Engineer: The target is a bacterial cytochrome c: MDRGVIIYEDFCMNCHLVDGEGVENVIPPLALSDFLMKNREESLKVVKFGQSGKIVVNGKTYNGTMTAMGLTGQEIADVMNYITNSFGNSNAIKFTEQEVLKIEK

The starting binder is a nanobody: QLQLVESGGGLVQAGGSLRLSCTASGRSFLMGWFRQGPGKEREFVALIQVIGGITYYADSVKGRFTISRDNAKNTLYLQMNSLKSEDTAVYYCAAVARDREKVKTAYYWGKGTRVTVSS

Structure prediction before any mutation:
């Protein structure tokens, strides 16, 4: 979606880079990410509330901090739909604003 | 197009300190330091998010090295404390930015500054 791409460019690309590749061993990839594609609720929590501490993505451990970006529920749904259907990812189950709003810490 | 100029390298005794600087000619997503020891591949040292200021460090330097940036001067720093002989390397300033012509991520590298840590 055009809105999701704009949100990605404005808030996510600074770290995850143009093609969601991240930085090897430093910033986890979104491209072909097992964490992202297998952990729908946890991925929403990461975007909504941020993430710190260890996570494992594609068999590699990352131990950094991702701050919450202050996005609205609709913006989170839009960017998640973009991310999960870009960079080699494919997701048939759309994210909605209502789903994001129900997510709690 | 994006140019990076490093300085501050030199010879230092183990346990000593050095501060590296890198001045950049343009804007980027991330800036950082990589190093290449004799006969080794270039390896990650530290990275800083230009806008948000989030920092990342290799495990081998955590607690000893500090990356920082002066936004007004577009200058990146690496404060290296408690230096060890294994820190001997050429240190490269790096910037990660969008290549507007190809609409992809590009890495830009300085020419490097040599750090030698003697026993």

Analyst: All structures and binding outcomes here are computed predictions, with no experiment behind them.

Engineer: Numbering sequentially along each chain, what happens with binder Leu30 to Ile?

Analyst: Leu30 rests against target Ile27. The change is expected to reduce affinity, so leucine stays. No reliable bound arrangement emerges for the mutant. Isoleucine is just as large but branches closer to the backbone, which suggests that shape matters here.

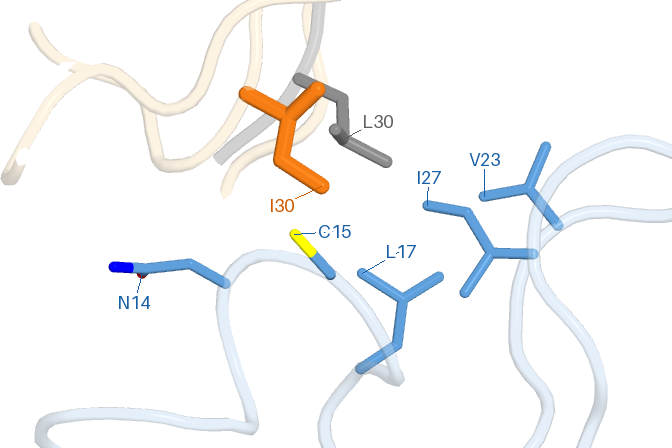
Binder Leu30 to Ile, with the old side chain in gray, the new one in orange, and target Asn14, Cys15, Leu17, Val23 and Ile27 in blue. These views use one predicted model apiece and draw its polar contacts as dashes; the text follows the consensus of the predictions, so the two can differ.

Engineer: What about binder Lys104 to Met?

Analyst: Lys104 only grazes target Val18. The mutant is expected to be a weaker binder than the start, and its placement on the target is uncertain. Losing the positive charge may matter, but that faint contact does not explain the result.

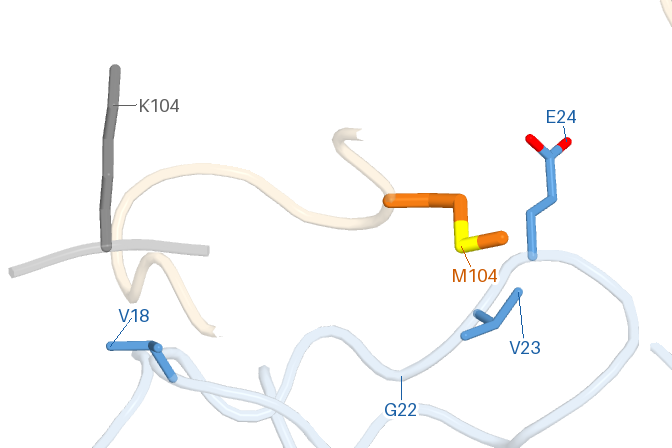
Binder Lys104 to Met, laid onto the earlier design's pose, with target Val18, Gly22, Val23 and Glu24.

Engineer: And binder Tyr107 to Phe?

Analyst: Tyr107 lightly brushes target Leu17 and Val23. Phenylalanine is expected to reduce affinity, and the mutant cannot be positioned with confidence. Only the hydroxyl is removed, so it may have a role, although it makes no apparent hydrogen bond to the target.

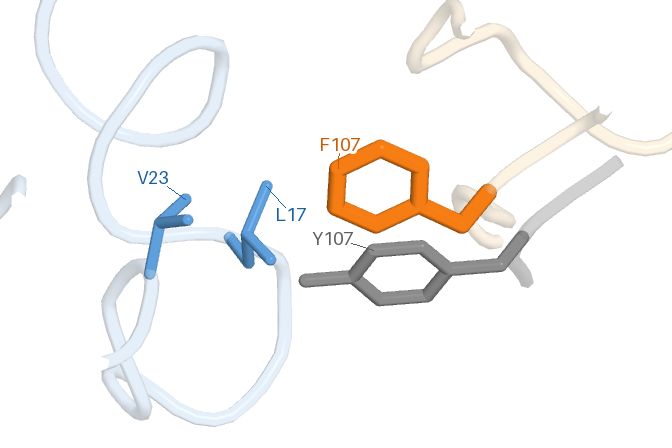
Binder Tyr107 to Phe, beside target Leu17 and Val23.

Engineer: How does binder Leu30 to Val fare?

Analyst: This replaces the leucine lying against target Ile27, and a weaker binder is expected. There is no dependable model of its contacts. Valine is shorter than leucine and, like isoleucine, branches next to the backbone, so hydrophobic character alone seems insufficient here.

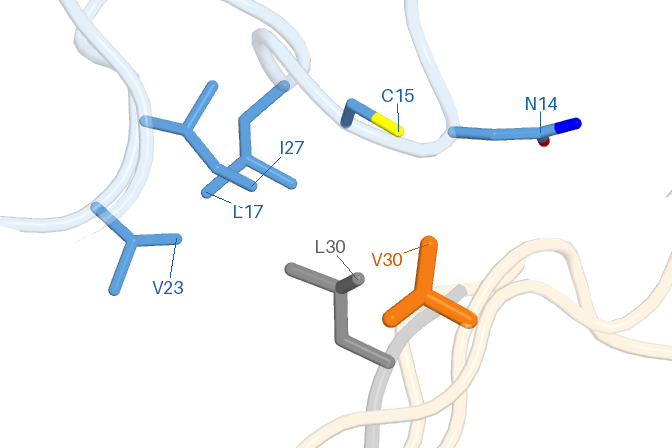
Binder Leu30 to Val, among target Asn14, Cys15, Leu17, Val23 and Ile27.

Engineer: What does binder Tyr56 to Val do?

Analyst: Tyr56 lies against Val26 and Ile27 in a target loop. The change is expected to reduce affinity, leaving the start as the best design so far. How the mutant would sit is unclear, but valine probably cannot cover those hydrophobic side chains as a broad ring does.

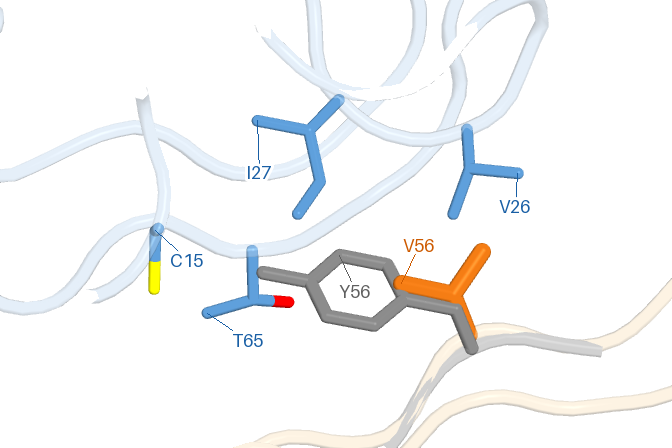
Binder Tyr56 to Val, overlaid on the earlier design's pose, with target Cys15, Val26, Ile27 and Thr65.

Engineer: What about binder Val96 to Ile?

Analyst: Val96 contacts Leu17 in a target loop. The mutant is expected to be a much stronger binder and becomes the best design so far. Ile96 meets the same leucine and gains no new partner. Its extra carbon may fill the space against Leu17 more snugly and bury more hydrophobic surface.

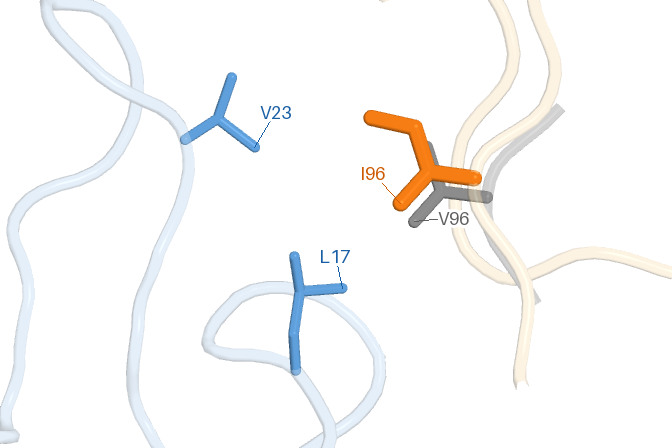
Binder Val96 to Ile, near target Leu17 and Val23.

Engineer: With Ile96 in place, what follows from binder Thr105 to Val?

Analyst: Thr105 leans on target Leu17 and forms hydrogen bonds with target Glu21 and the backbone of Val18. Valine is expected to reduce affinity sharply, so threonine stays. The mutant has no trustworthy bound model. Valine is similar in shape but has a methyl in place of the hydroxyl, making lost hydrogen bonding the likely cause.

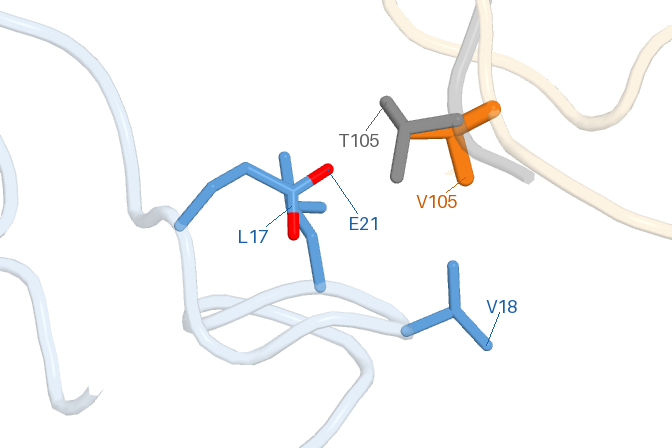
Binder Thr105 to Val, with target Leu17, Val18 and Glu21.

Engineer: And binder Phe29 to Leu?

Analyst: Phe29 spans the target's helical Met13 and Asn14 and its loop residues Leu17 and Val18. Affinity is expected to stay about the same, and the change is not kept. Leu29 retains Asn14 and Leu17. Elsewhere, binder Gln49 picks up target Asn14, while binder Leu30 loses target Ile27. A smaller hydrophobic side chain seems to suffice, with some rearrangement around it.

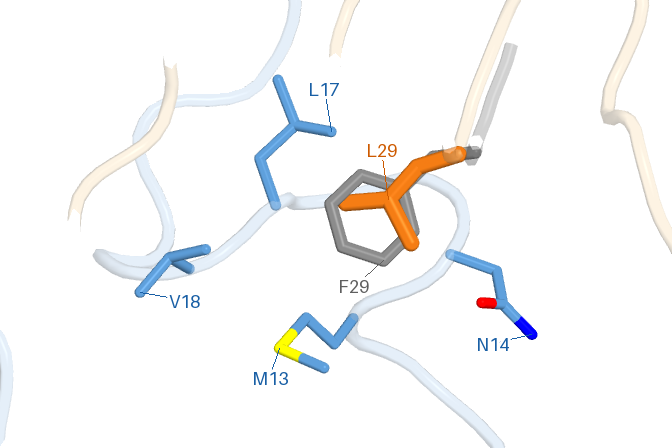
Binder Phe29 to Leu, with target Met13, Asn14, Leu17 and Val18.

Engineer: How about binder Leu47 to Met?

Analyst: Leu47 sits against target Val23. The mutant is expected to be a weaker binder than the best design so far. Met47 still reaches Val23, so the contacts offer no explanation. Possibly the more flexible methionine costs more to hold in place.

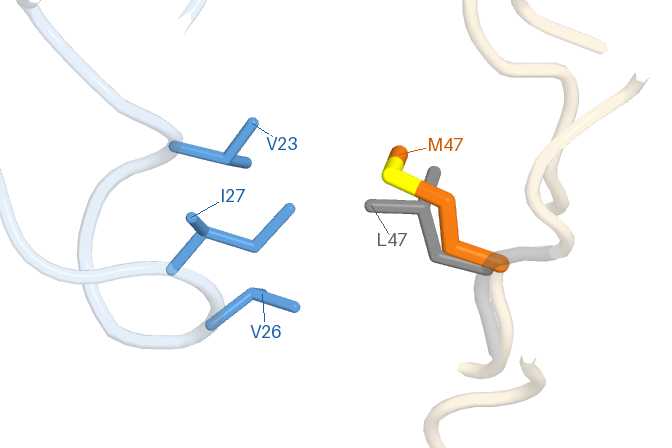
Binder Leu47 to Met, near target Val23, Val26 and Ile27.

Engineer: What happens with binder Val103 to Gly?

Analyst: Val103 makes only glancing contact with target Val18. Glycine is expected to enhance affinity, and it joins Ile96 in the best design so far. Contact with Val18 remains marginal and does not account for the gain. Glycine's backbone freedom may let this binder loop settle more comfortably.

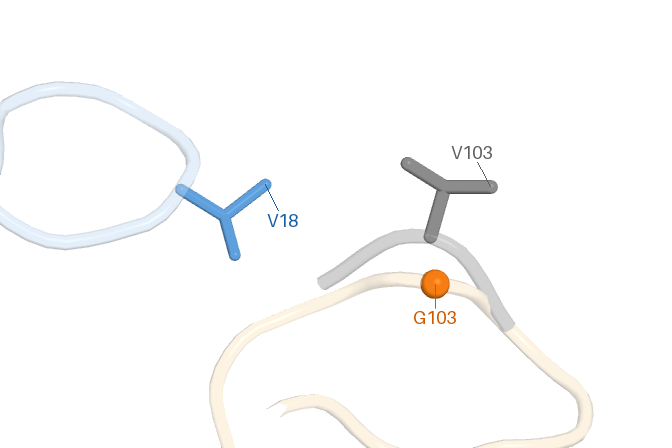
Binder Val103 to Gly, beside target Val18.

Engineer: And binder Tyr56 to Thr?

Analyst: The tyrosine covers target Val26 and Ile27. This mutant is expected to be a far weaker binder and is set aside. Its position on the target is unresolved. Threonine and valine are both short and branched, which supports the inference that this patch needs the ring's reach and breadth.

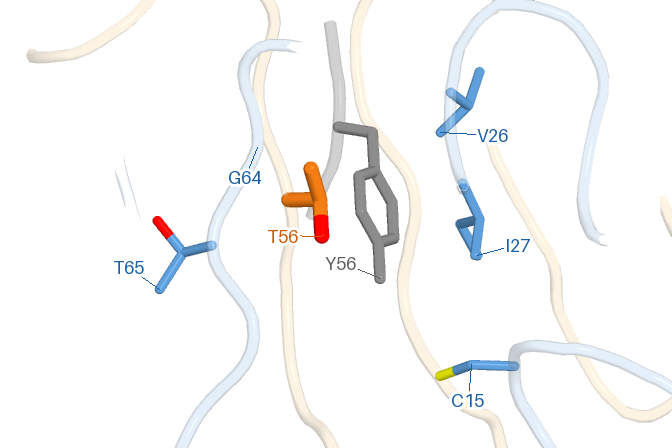
Binder Tyr56 to Thr, with target Cys15, Val26, Ile27, Gly64 and Thr65.

Engineer: What does binder Gln49 to Ala do?

Analyst: Gln49 presses against Cys15 in a target helix. The change is expected to enhance affinity and is carried forward with Ile96 and Gly103. Ala49 scarcely reaches Cys15, but binder Ile51 now settles against target Asn14. Trimming a long polar side chain may let its neighbour approach the helix.

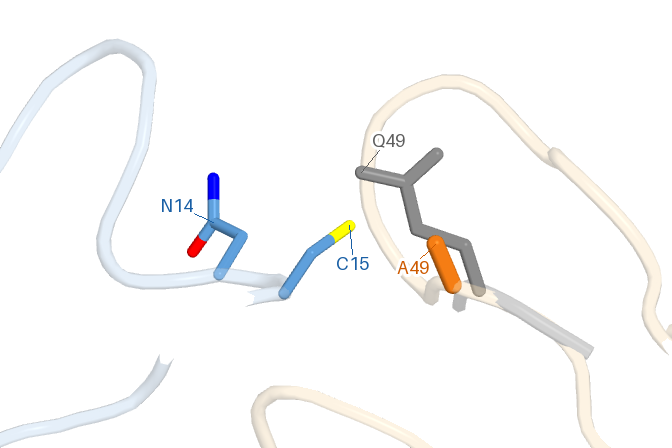
Binder Gln49 to Ala, beside target Asn14 and Cys15.

Engineer: What about binder Phe29 to Asn?

Analyst: The ring lies across target Met13, Asn14, Leu17 and Val18. Asparagine is expected to reduce affinity greatly, so Phe29 stays. Asn29 keeps only Leu17. Binder Ile96 gains target Val23, but binder Thr105 loses its hydrogen bond to the target's Val18 backbone. Since leucine is tolerated, the position probably needs hydrophobic bulk more than an aromatic ring.

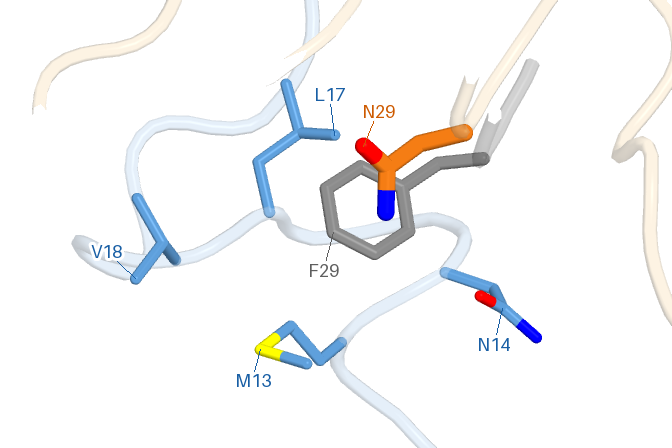
Binder Phe29 to Asn, with target Met13, Asn14, Leu17 and Val18.

Engineer: How does binder Gly52 to Leu fare?

Analyst: Gly52 has no consistent contact with the target. The mutant is expected to bind about as well as the best design so far and is not adopted. Leu52 reaches target Met69, while binder Ile51 loses target Asn14, so the gain and loss may cancel.

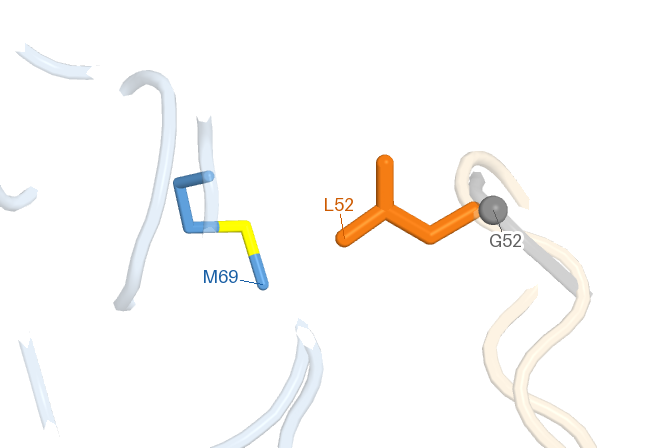
Binder Gly52 to Leu, beside target Met69.

Engineer: And binder Leu30 to Phe?

Analyst: Leu30's partner is target Ile27. Phenylalanine is expected to make a weaker binder, so leucine remains. Phe30 touches target Cys15, Leu17 and Val23 as well as Ile27, and binder Ile96 gains Val23, but binder Ile51 loses target Asn14. Despite its wider contacts, the ring may crowd the interface. Together with isoleucine and valine, it points to a site suited to leucine's shape.

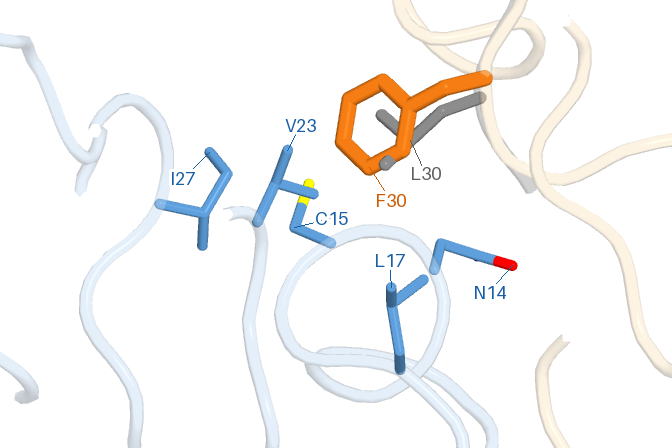
Binder Leu30 to Phe, among target Asn14, Cys15, Leu17, Val23 and Ile27.

Engineer: What happens with binder Lys102 to Thr?

Analyst: Lys102 makes no lasting contact with the target. Affinity is expected to be essentially unchanged, and lysine is retained. Thr102 finds no regular partner either, so this side chain probably contributes little to the interface.

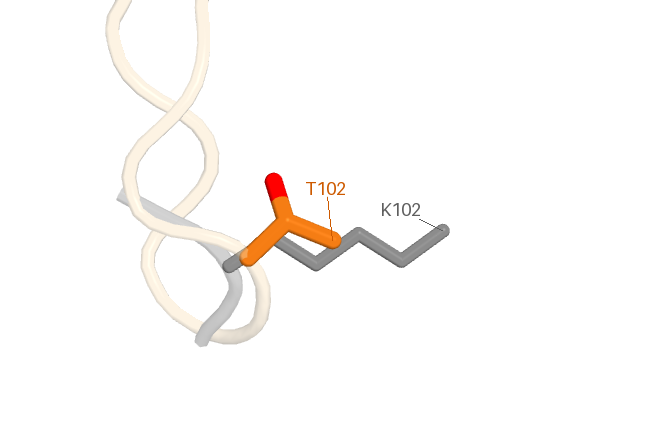
Binder Lys102 to Thr, with no target residue close enough to be drawn.

Engineer: How about binder Arg98 to Lys?

Analyst: Arg98 rests on target Val18. The mutant is expected to have similar affinity, so the best design so far keeps arginine. Lys98 preserves the contact, plausibly because either residue can lay its hydrocarbon stem against valine.

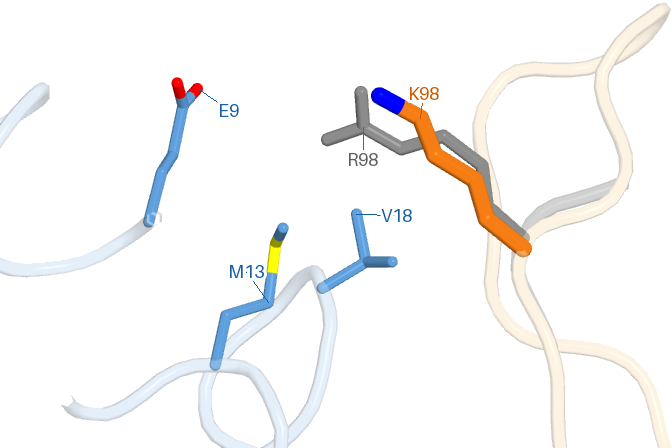
Binder Arg98 to Lys, with target Glu9, Met13 and Val18.

Engineer: What does binder Thr105 to Val do now that Ala49 and Gly103 are present?

Analyst: Thr105 still touches target Leu17 and hydrogen-bonds to target Glu21 and the Val18 backbone. The mutant is again expected to be a much weaker binder. This time its contacts can be seen: Val105 lies against Leu17 and Val18, but the hydrogen bonds are gone. Hydrophobic contact apparently cannot replace the hydroxyl.

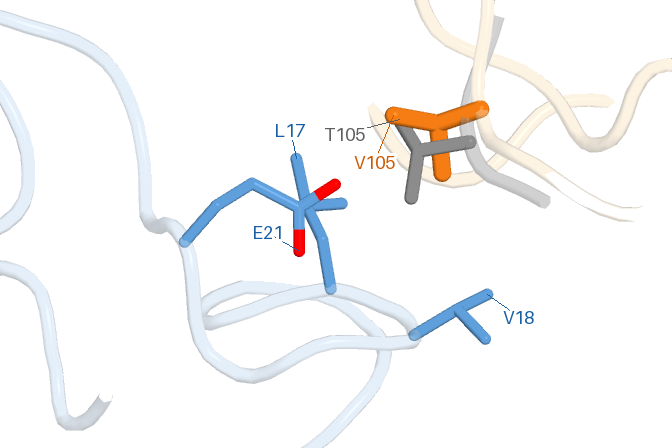
Binder Thr105 to Val, beside target Leu17, Val18 and Glu21.

Engineer: Which design ranks best overall?

Analyst: It combines Gln49 to Ala, Val96 to Ile and Val103 to Gly: QLQLVESGGGLVQAGGSLRLSCTASGRSFLMGWFRQGPGKEREFVALIAVIGGITYYADSVKGRFTISRDNAKNTLYLQMNSLKSEDTAVYYCAAIARDREKGKTAYYWGKGTRVTVSS

It is expected to be a much stronger binder than the start, though confidence in its modelled interface is only moderate. That model also has a salt bridge between binder Lys104 and target Asp19, which cannot be credited to any single change.

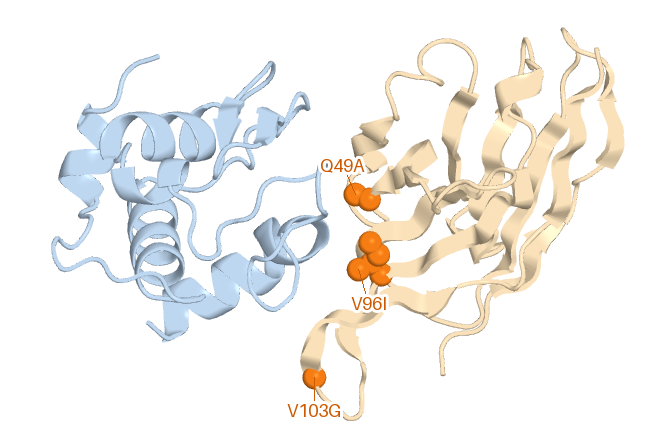
The whole final complex, with the target in pale blue, the binder in pale orange and the side chains that differ from the start as orange spheres.

Engineer: What does this target want from a binder?

Analyst: The predictions favor closely fitted hydrophobic cover for the target's loop residues. Binder Ile96 meets target Leu17, binder Leu47 meets target Val23, and binder Leu30, Tyr56 and the unvaried Phe44 cover the target's Val26 and Ile27 patch. Binder position 29 needs a sizeable hydrophobic residue, phenylalanine or leucine, to bridge helix and loop.

They also favor a polar anchor, with binder Thr105 hydrogen-bonding to target Glu21 and the Val18 backbone, and they support keeping binder Lys104 and Tyr107. Small residues suit binder positions 49 and 103, while 52, 98 and 102 tolerate the changes tried.

On the binder, the predictions argue against removing the hydroxyl at 105, putting a short side chain at 56 or a small polar one at 29, and swapping the leucines at 30 and 47 for the differently shaped hydrophobic residues tried, even when that adds contacts.